# Substitutions in a minibinder against a DUF3617 domain-containing protein

The target was a DUF3617 domain-containing protein from Gammaproteobacteria.

Target sequence: MTHTMTKMLFTGLMLASTQIHAADYDFEPGLWETTWKTEIIELDAPAEMEKLMRSMGNRPVYTETECIKDIASSFDSERDKENEGEECKTTTNRISANKMEFETSCTAPGEVTKTVGEIHFNGKTSTAKLEMTSASAEESMNIKSTLVGNGKYIGACD

Starting binder: PKINYAIYLFFFNHVVALAGGASPRQARTLAEELLELYEELLRRHPDPDLAAVVEEMRRKVERLRQ

Modelled complex:
Amino acid sequence: MTHTMTKMLFTGLMLASTQIHAADYDFEPGLWETTWKTEIIELDAPAEMEKLMRSMGNRPVYTETECIKDIASSFDSERDKENEGEECKTTTNRISANKMEFETSCTAPGEVTKTVGEIHFNGKTSTAKLEMTSASAEESMNIKSTLVGNGKYIGACD
Amino acid sequence: PKINYAIYLFFFNHVVALAGGASPRQARTLAEELLELYEELLRRHPDPDLAAVVEEMRRKVERLRQ
């Protein structure tokens, strides 16, 4: 009969502590090495050019390194300021300490590029998968691709 | 038969953006490779619509080099 008060207090304190740590991911800040692979899924092109375009878009696995101190800052739209007349909006959604979903939508007159993806974190390893679609209603054209990334922590940034 | 060269520009923009999300250096390299390919195509098959596409690609490559 007397234990109900203790459970309520413990639950409330745990929620407050969880809220303070809710922005953190199971991700080691530092220098990361990521391998990437791209694949064209849909492409409407002349038959002769389709083969070449797919071979160029299906790039061999490539590797990059990056200093990553905060996952959320990697999706700051201010870093993607480019062409005149193009506007981009990025949203992120924390699913858990081990998973984030994201979406980027860029628009220009008659053109839309949308990227939808997810990242899984496990301390010093990570995986990412995204799908990018570019479309033009005026030309009735679509291009769809995937990007898959596998990351590992390799040390501190300097 | 008419060729819709707009697909070449959409392809260029799409794959360069995709690579740029992971690696700005890879995006620049791919953009330069595609530009060379389309310039060679234009030389073999002159067409004003293709020329306009190639000119737009040149401007984008110049911006990526900065």

Every structure and outcome described here was computed, and none rests on a binding measurement.

## Step 1: L18Y+L37F

L18, in the binder's first helix, lay against target T38, M132 and S145, while L37 in the second helix only grazed target L52. With both made aromatic, the modelled interface deteriorated, and the starting binder remained the working design. The variant could not be placed reliably on the target. A ring may have been too bulky for one of these sites, but the two effects could not be separated.

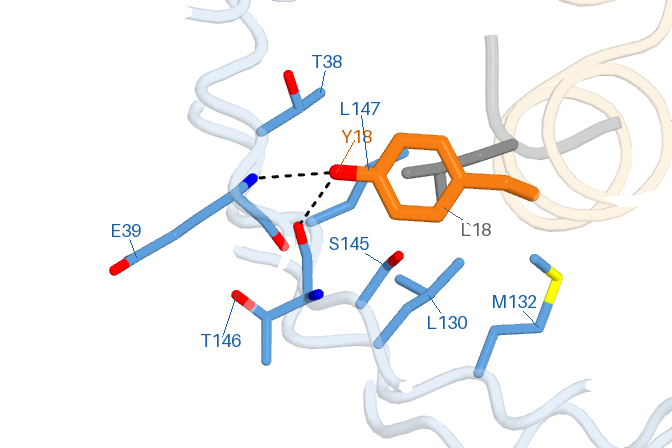
L18Y near target T38, M132 and S145, with the old side chain in gray, the new one in orange and target residues in blue. These views use one predicted model apiece and draw its polar contacts as dashes; the text counts only contacts that most of the models share.

## Step 2: A22G+K60L

Binder A22, at the end of the first helix, touched target W36 and Y62, whereas K60 in the third helix had no lasting contact. The modelled interface deteriorated and the pair was dropped. No dependable pose emerged. Glycine removes the methyl group that met the two rings and tends to loosen helices, either of which may have mattered, though K60L could also have contributed.

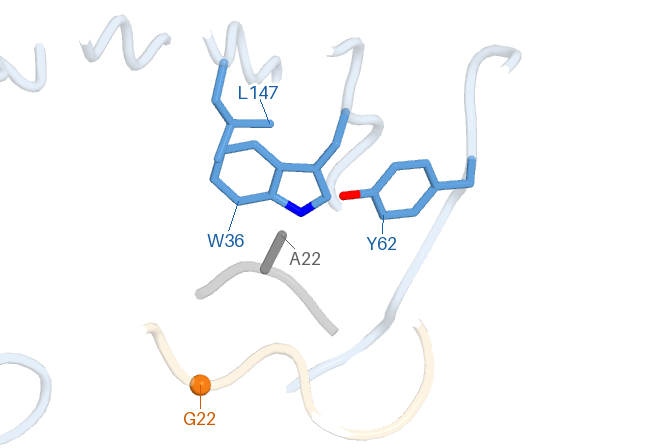
A22G overlaid on the earlier design's pose, beside target W36, Y62 and L147.

## Step 3: H14W+K60Y

H14, midway along the binder's first helix, hydrogen-bonded to target S134 and S145 and touched M132 and I143. It was replaced together with binder K60, which had no steady partner. Here the modelled interface deteriorated, leaving the working design as it was. The binding mode was uncertain, but tryptophan is larger than histidine and lacks its acceptor nitrogen, so it probably could not bridge the serines.

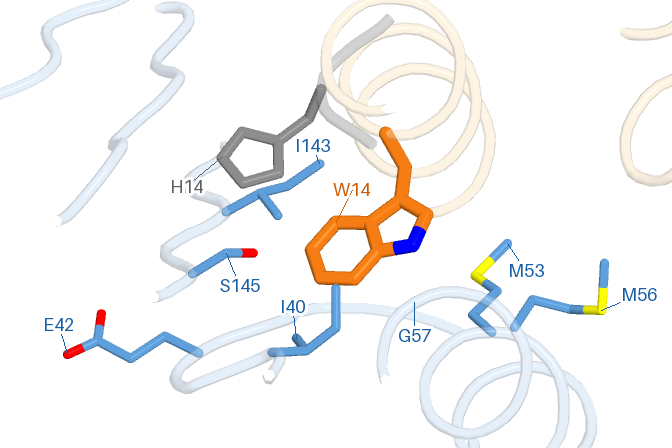
H14W superimposed on the earlier pose, with target I40, M53, I143 and S145.

## Step 4: G21F

Binder G21, near the end of the first helix, made no consistent contact with the target. Phenylalanine there improved the modelled interface greatly, and G21F entered the working design.

The new ring lay against target F102, T104, T115, L130 and M132. Elsewhere, binder I7 gained contact with target M53, F11 with target I143, and L37 with target M56. As the only substitution, G21F accounted for the gain, most likely by covering a largely nonpolar patch of the target's strands that glycine could not reach.

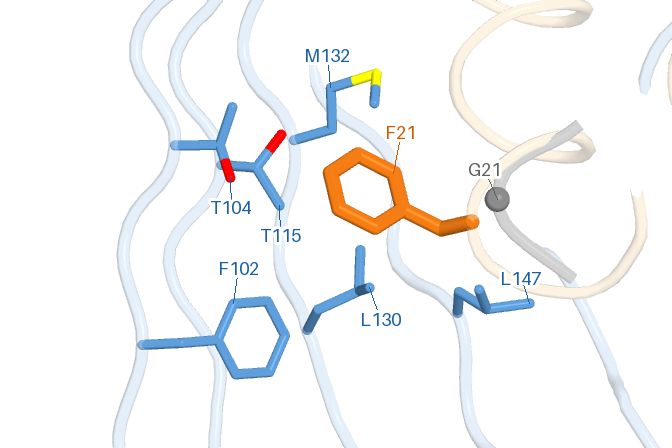
G21F among target F102, T104, T115, L130 and M132.

## Step 5: A6G+F10Y

Early in the binder's first helix, A6 touched target E139, and F10 spread across target S134, A135, S136, M141, N142 and I143. The modelled interface was essentially unchanged, so neither substitution was kept. G6 only brushed target E139, while Y10 met target E111, S136, E139 and M141. The added hydroxyl may suit this more polar set of neighbours well enough to offset the contacts lost.

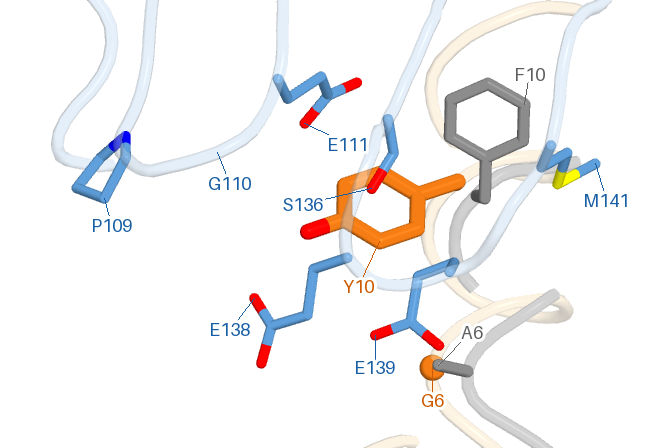
A6G+F10Y with target E111, S136, E139 and M141.

## Step 6: H14T+S23N

Both binder residues made hydrogen bonds: H14 to target S134 and S145, and S23, in the loop after the first helix, to target E64. The modelled interface deteriorated sharply and the pair was rejected. There was no trustworthy pose to inspect. Threonine can hydrogen-bond but is probably too short to span the serines, and any share due to S23N remained unknown.

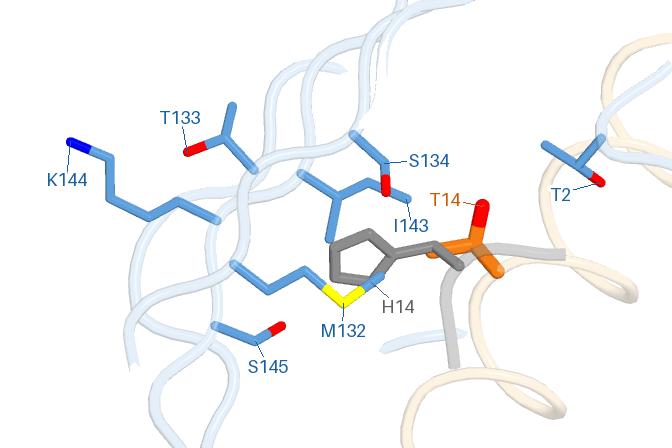
H14T beside target M132, S134, I143 and S145.

## Step 7: H14L

Binder H14 was changed alone in this step. Besides bonding to the two serines, it touched target M132, T133 and I143. A large deterioration of the modelled interface followed, and histidine stayed. Although the variant had no reliable placement, the result suggested that nonpolar bulk of similar size cannot stand in for the polar ring.

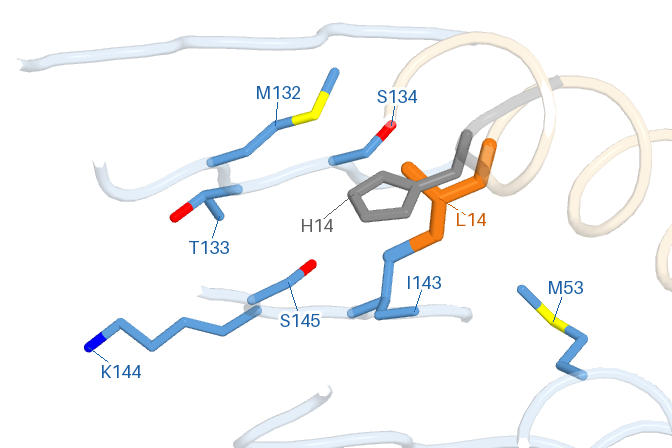
H14L with target M132, T133, S134, I143 and S145.

## Step 8: F11N+N13Y

In the binder's first helix, F11 sat among target I40, M53, M56 and I143, and N13 made only glancing contact with target E111. The modelled interface deteriorated severely, so both substitutions were discarded. The prediction gave no clear binding mode. Putting a small amide into a pocket of methionines and isoleucines seems the likelier cause, although N13Y was not tested separately.

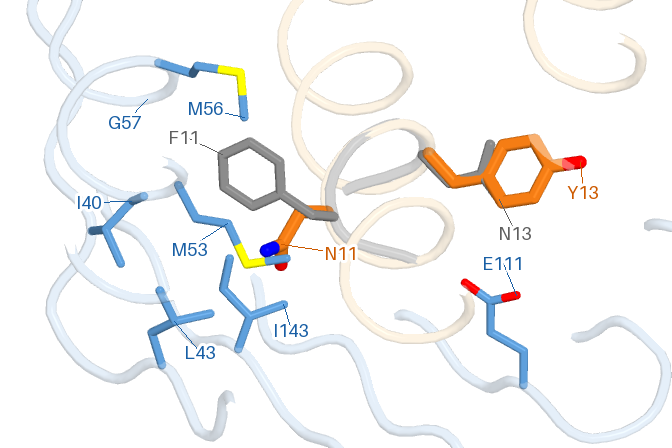
F11N+N13Y laid onto the earlier pose, with target I40, M53, M56, E111 and I143.

## Step 9: H14T+S23K

This pair replaced binder H14, the partner of target S134 and S145, and binder S23, the partner of target E64. It made the modelled interface deteriorate greatly and was not retained. Lysine could in principle pair with target E64, but no credible pose was available to show it. As in step 6, losing the histidine may have been enough to explain the result.

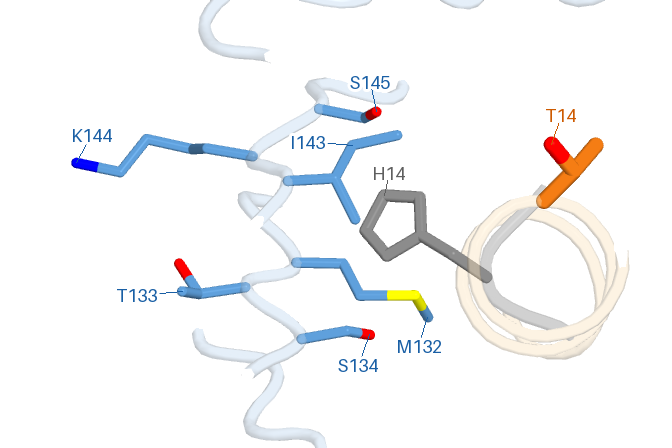
H14T overlaid on the earlier pose, next to target M132, S134 and S145.

## Step 10: Y8H+L18F

Binder Y8 rested on target M49 and M53, both helical residues, and binder L18 on T38, M132 and L147 in the target's strands. The modelled interface deteriorated markedly, and the working design kept Y8 and L18.

H8 retained only target M49. F18 held the leucine's partners and added target S145 and T146, but binder A17 and F21 both lost target M132. The larger ring may have displaced its neighbours, and histidine may have covered the methionines less well than tyrosine.

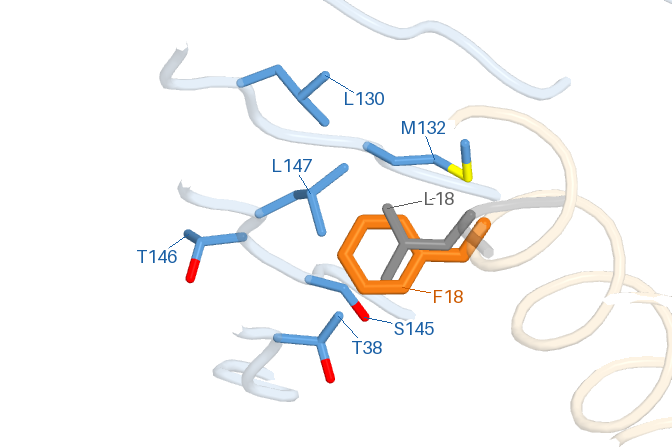
L18F against target T38, M132, S145, T146 and L147.

## Step 11: H14Y

Tyrosine alone replaced binder H14, which lay by target M132 and I143 and bonded to S134 and S145. The modelled interface deteriorated steeply, and the substitution was set aside. No secure pose was found. Tyrosine offers a ring and a polar group, but its hydroxyl lies farther out than histidine's nitrogens, so the site probably depends on geometry as well as polarity.

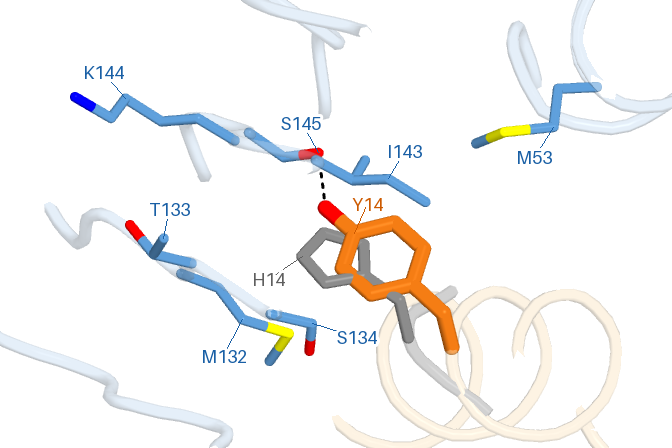
H14Y near target M53, M132, S134, I143 and S145.

## Step 12: A22L+L30R

Binder A22 touched target W36, Y62 and L147, and L30 in the second helix lay along target R59. The modelled interface held about level, and the pair was not adopted. L22 had the same partners as alanine. R30 hydrogen-bonded to the backbone of target M56 and G57 but brought its positive charge close to target R59, so gain and repulsion may have cancelled.

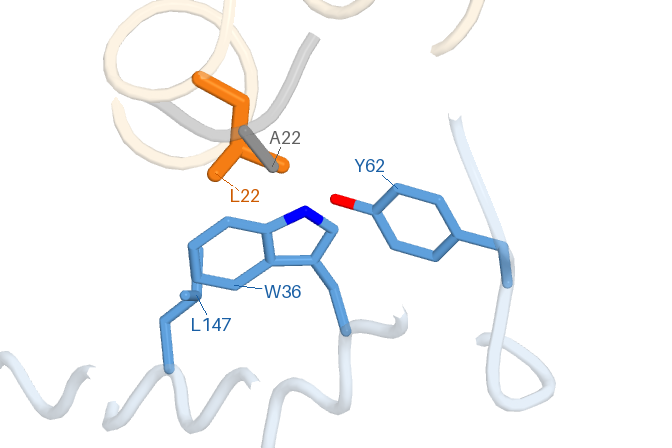
A22L facing target W36, Y62 and L147.

## Step 13: A22I+Q26N

Binder A22, next to target W36, Y62 and L147, was changed along with Q26, a second-helix residue that touched target Y62 and hydrogen-bonded to E64. Little changed in the modelled interface, so the working design stood. I22 kept alanine's partners, and the shorter N26 still reached target Y62 but not E64. Position 22 apparently had room for a larger aliphatic group, with no evident benefit.

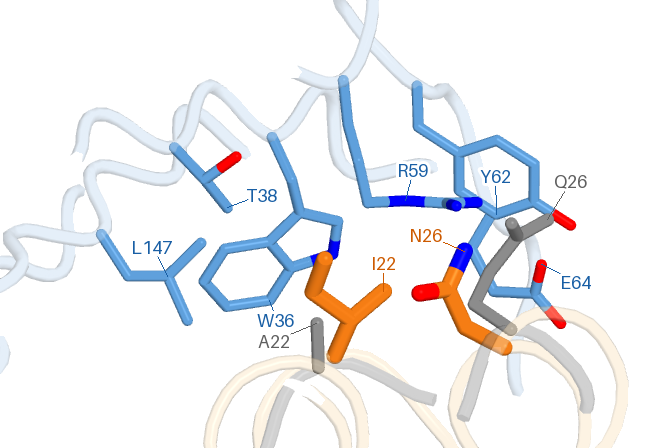
A22I+Q26N with target W36, Y62, E64 and L147.

## Step 14: S23E+Q26N

Binder S23 and Q26 each hydrogen-bonded to target E64, and Q26 also touched target Y62. Replacing both caused the modelled interface to deteriorate heavily, and neither change was carried forward.

E23 placed a negative charge beside target E64, N26 no longer reached that residue, and binder R25 lost its salt bridge to it. Because Q26N had been tolerated in step 13, repulsion from E23 was the more plausible cause.

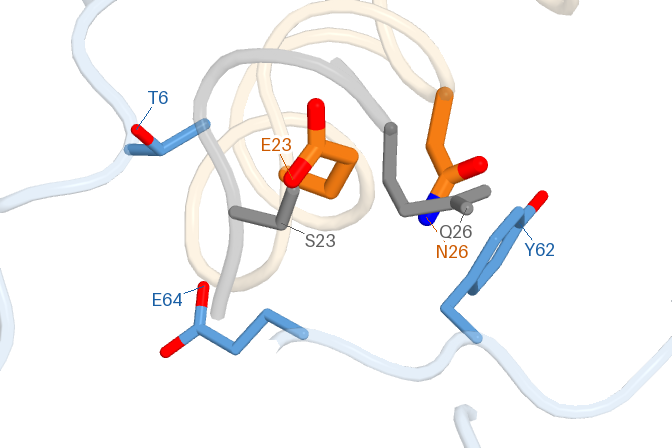
S23E+Q26N beside target Y62 and E64.

## Step 15: I7P+L37E

Binder I7, near the start of the first helix, touched target A45, M53 and M141, and binder L37 touched target M56. The modelled interface improved substantially, and both substitutions joined the working design.

P7 fitted against target P46, M49 and M141. E37 stayed on target M56 and formed a salt bridge with target R59. Binder Y8 also gained target L52, while F11 exchanged target M56 for L43. Proline is often tolerated in a helix's first turn and may have supplied a compact, rigid contact, while glutamate complemented the arginine. Neither could be credited alone.

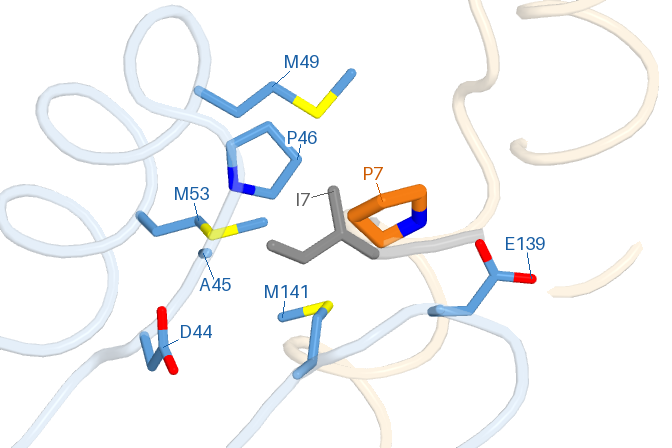
I7P among target A45, P46, M49, M53 and M141.

## Step 16: P7M+Y38F

Binder P7 contacted target P46, M49 and M141, and Y38 in the second helix leaned on target M56. The modelled interface neither improved nor deteriorated appreciably, and the pair was left out. M7 kept proline's partners and added target A45, while F38 remained on target M56. The salt bridge from binder E37 to target R59 disappeared, suggesting that it was dispensable or that extra nonpolar contact made up for it.

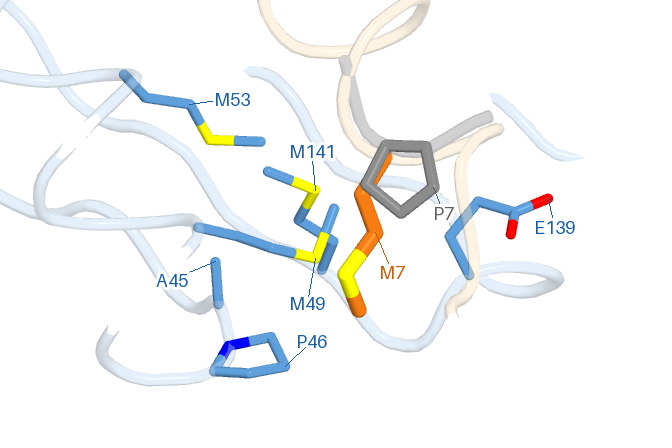
P7M with target A45, P46, M49 and M141.

## Step 17: P7R+Y38I

The same binder positions were varied: P7, against target P46, M49 and M141, and Y38, against target M56. This time the modelled interface deteriorated, and the working design was unaltered.

Both new residues kept those partners, and R7 added a hydrogen bond to the backbone of target E139. However, binder A6 lost target E139, and E37 lost its salt bridge. That bridge had also gone in step 16 without net cost, so a charge in nonpolar surroundings or the missing ring at position 38 seemed a better explanation.

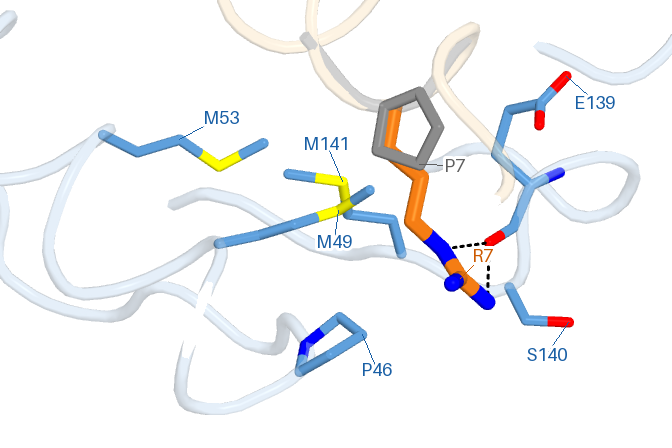
P7R near target P46, M49, E139 and M141.

## Step 18: V15M+Y38F

Binder V15, in the first helix, had no stable target contact, and binder Y38 touched target M56. The modelled interface improved, and both substitutions were kept.

M15 reached target I40, and F38 stayed on target M56. Binder F11 returned from target L43 to M56. Target Y62 lost binder A22 but gained contact with binder T29 and a hydrogen bond from binder E33. Methionine's longer reach probably helped, since the pair containing Y38F in step 16 had been neutral, but V15M was never tested alone.

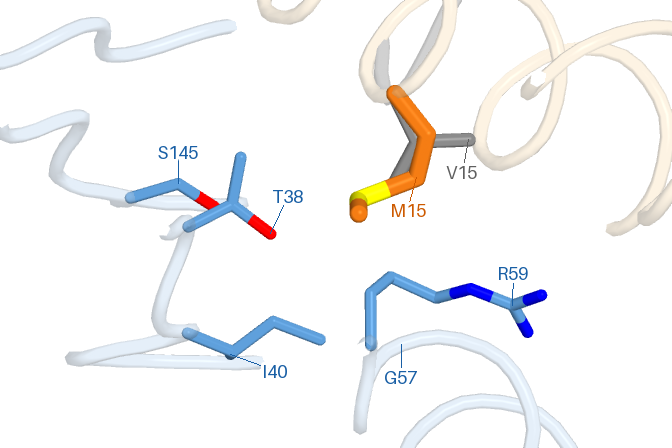
V15M beside target T38, I40, G57 and R59.

## The best design

The best design came from step 18 and carried I7P+V15M+G21F+L37E+Y38F. Its modelled interface was greatly improved over that of the starting binder and was predicted with confidence.

Final binder: PKINYAPYLFFFNHMVALAGFASPRQARTLAEELLEEFEELLRRHPDPDLAAVVEEMRRKVERLRQ

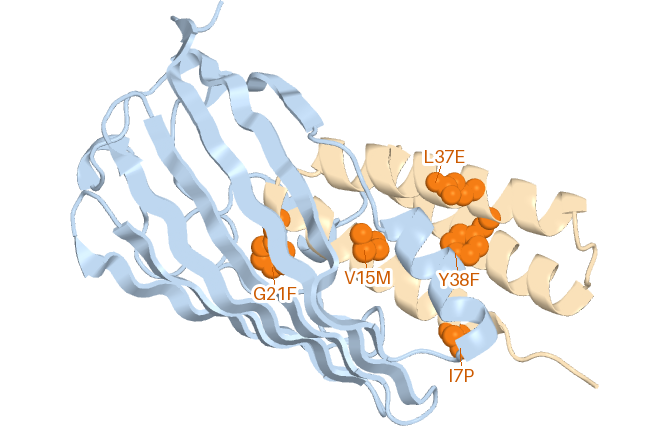
The whole final complex, with the target in pale blue, the binder in pale orange and side chains that differ from the start as orange spheres.

## What the predictions favored

The predictions favored a mostly nonpolar face on the binder's first helix, with histidine at position 14 bonded to target S134 and S145. Every variant that replaced it fared worse. Phenylalanine at 21, over target F102, L130 and M132, gave the only gain traceable to a single substitution.

The preferred face also had an aromatic ring at 10, tyrosine at 8 and phenylalanine at 11 against the target's methionines, methionine at 15 reaching target I40, and leucine at 18. Proline or methionine suited position 7, and alanine, leucine or isoleucine suited 22. Beyond that helix, the best design placed serine at 23 by target E64, glutamates at 33 and 37 by target R59, and an aromatic ring at 38 on target M56.

Above all, the predictions argued against replacing binder H14. On the weaker evidence of paired substitutions, they also disfavored an acid at 23, a small polar residue at 11, aromatic rings at 18, glycine at 22, and arginine at 7 combined with isoleucine at 38.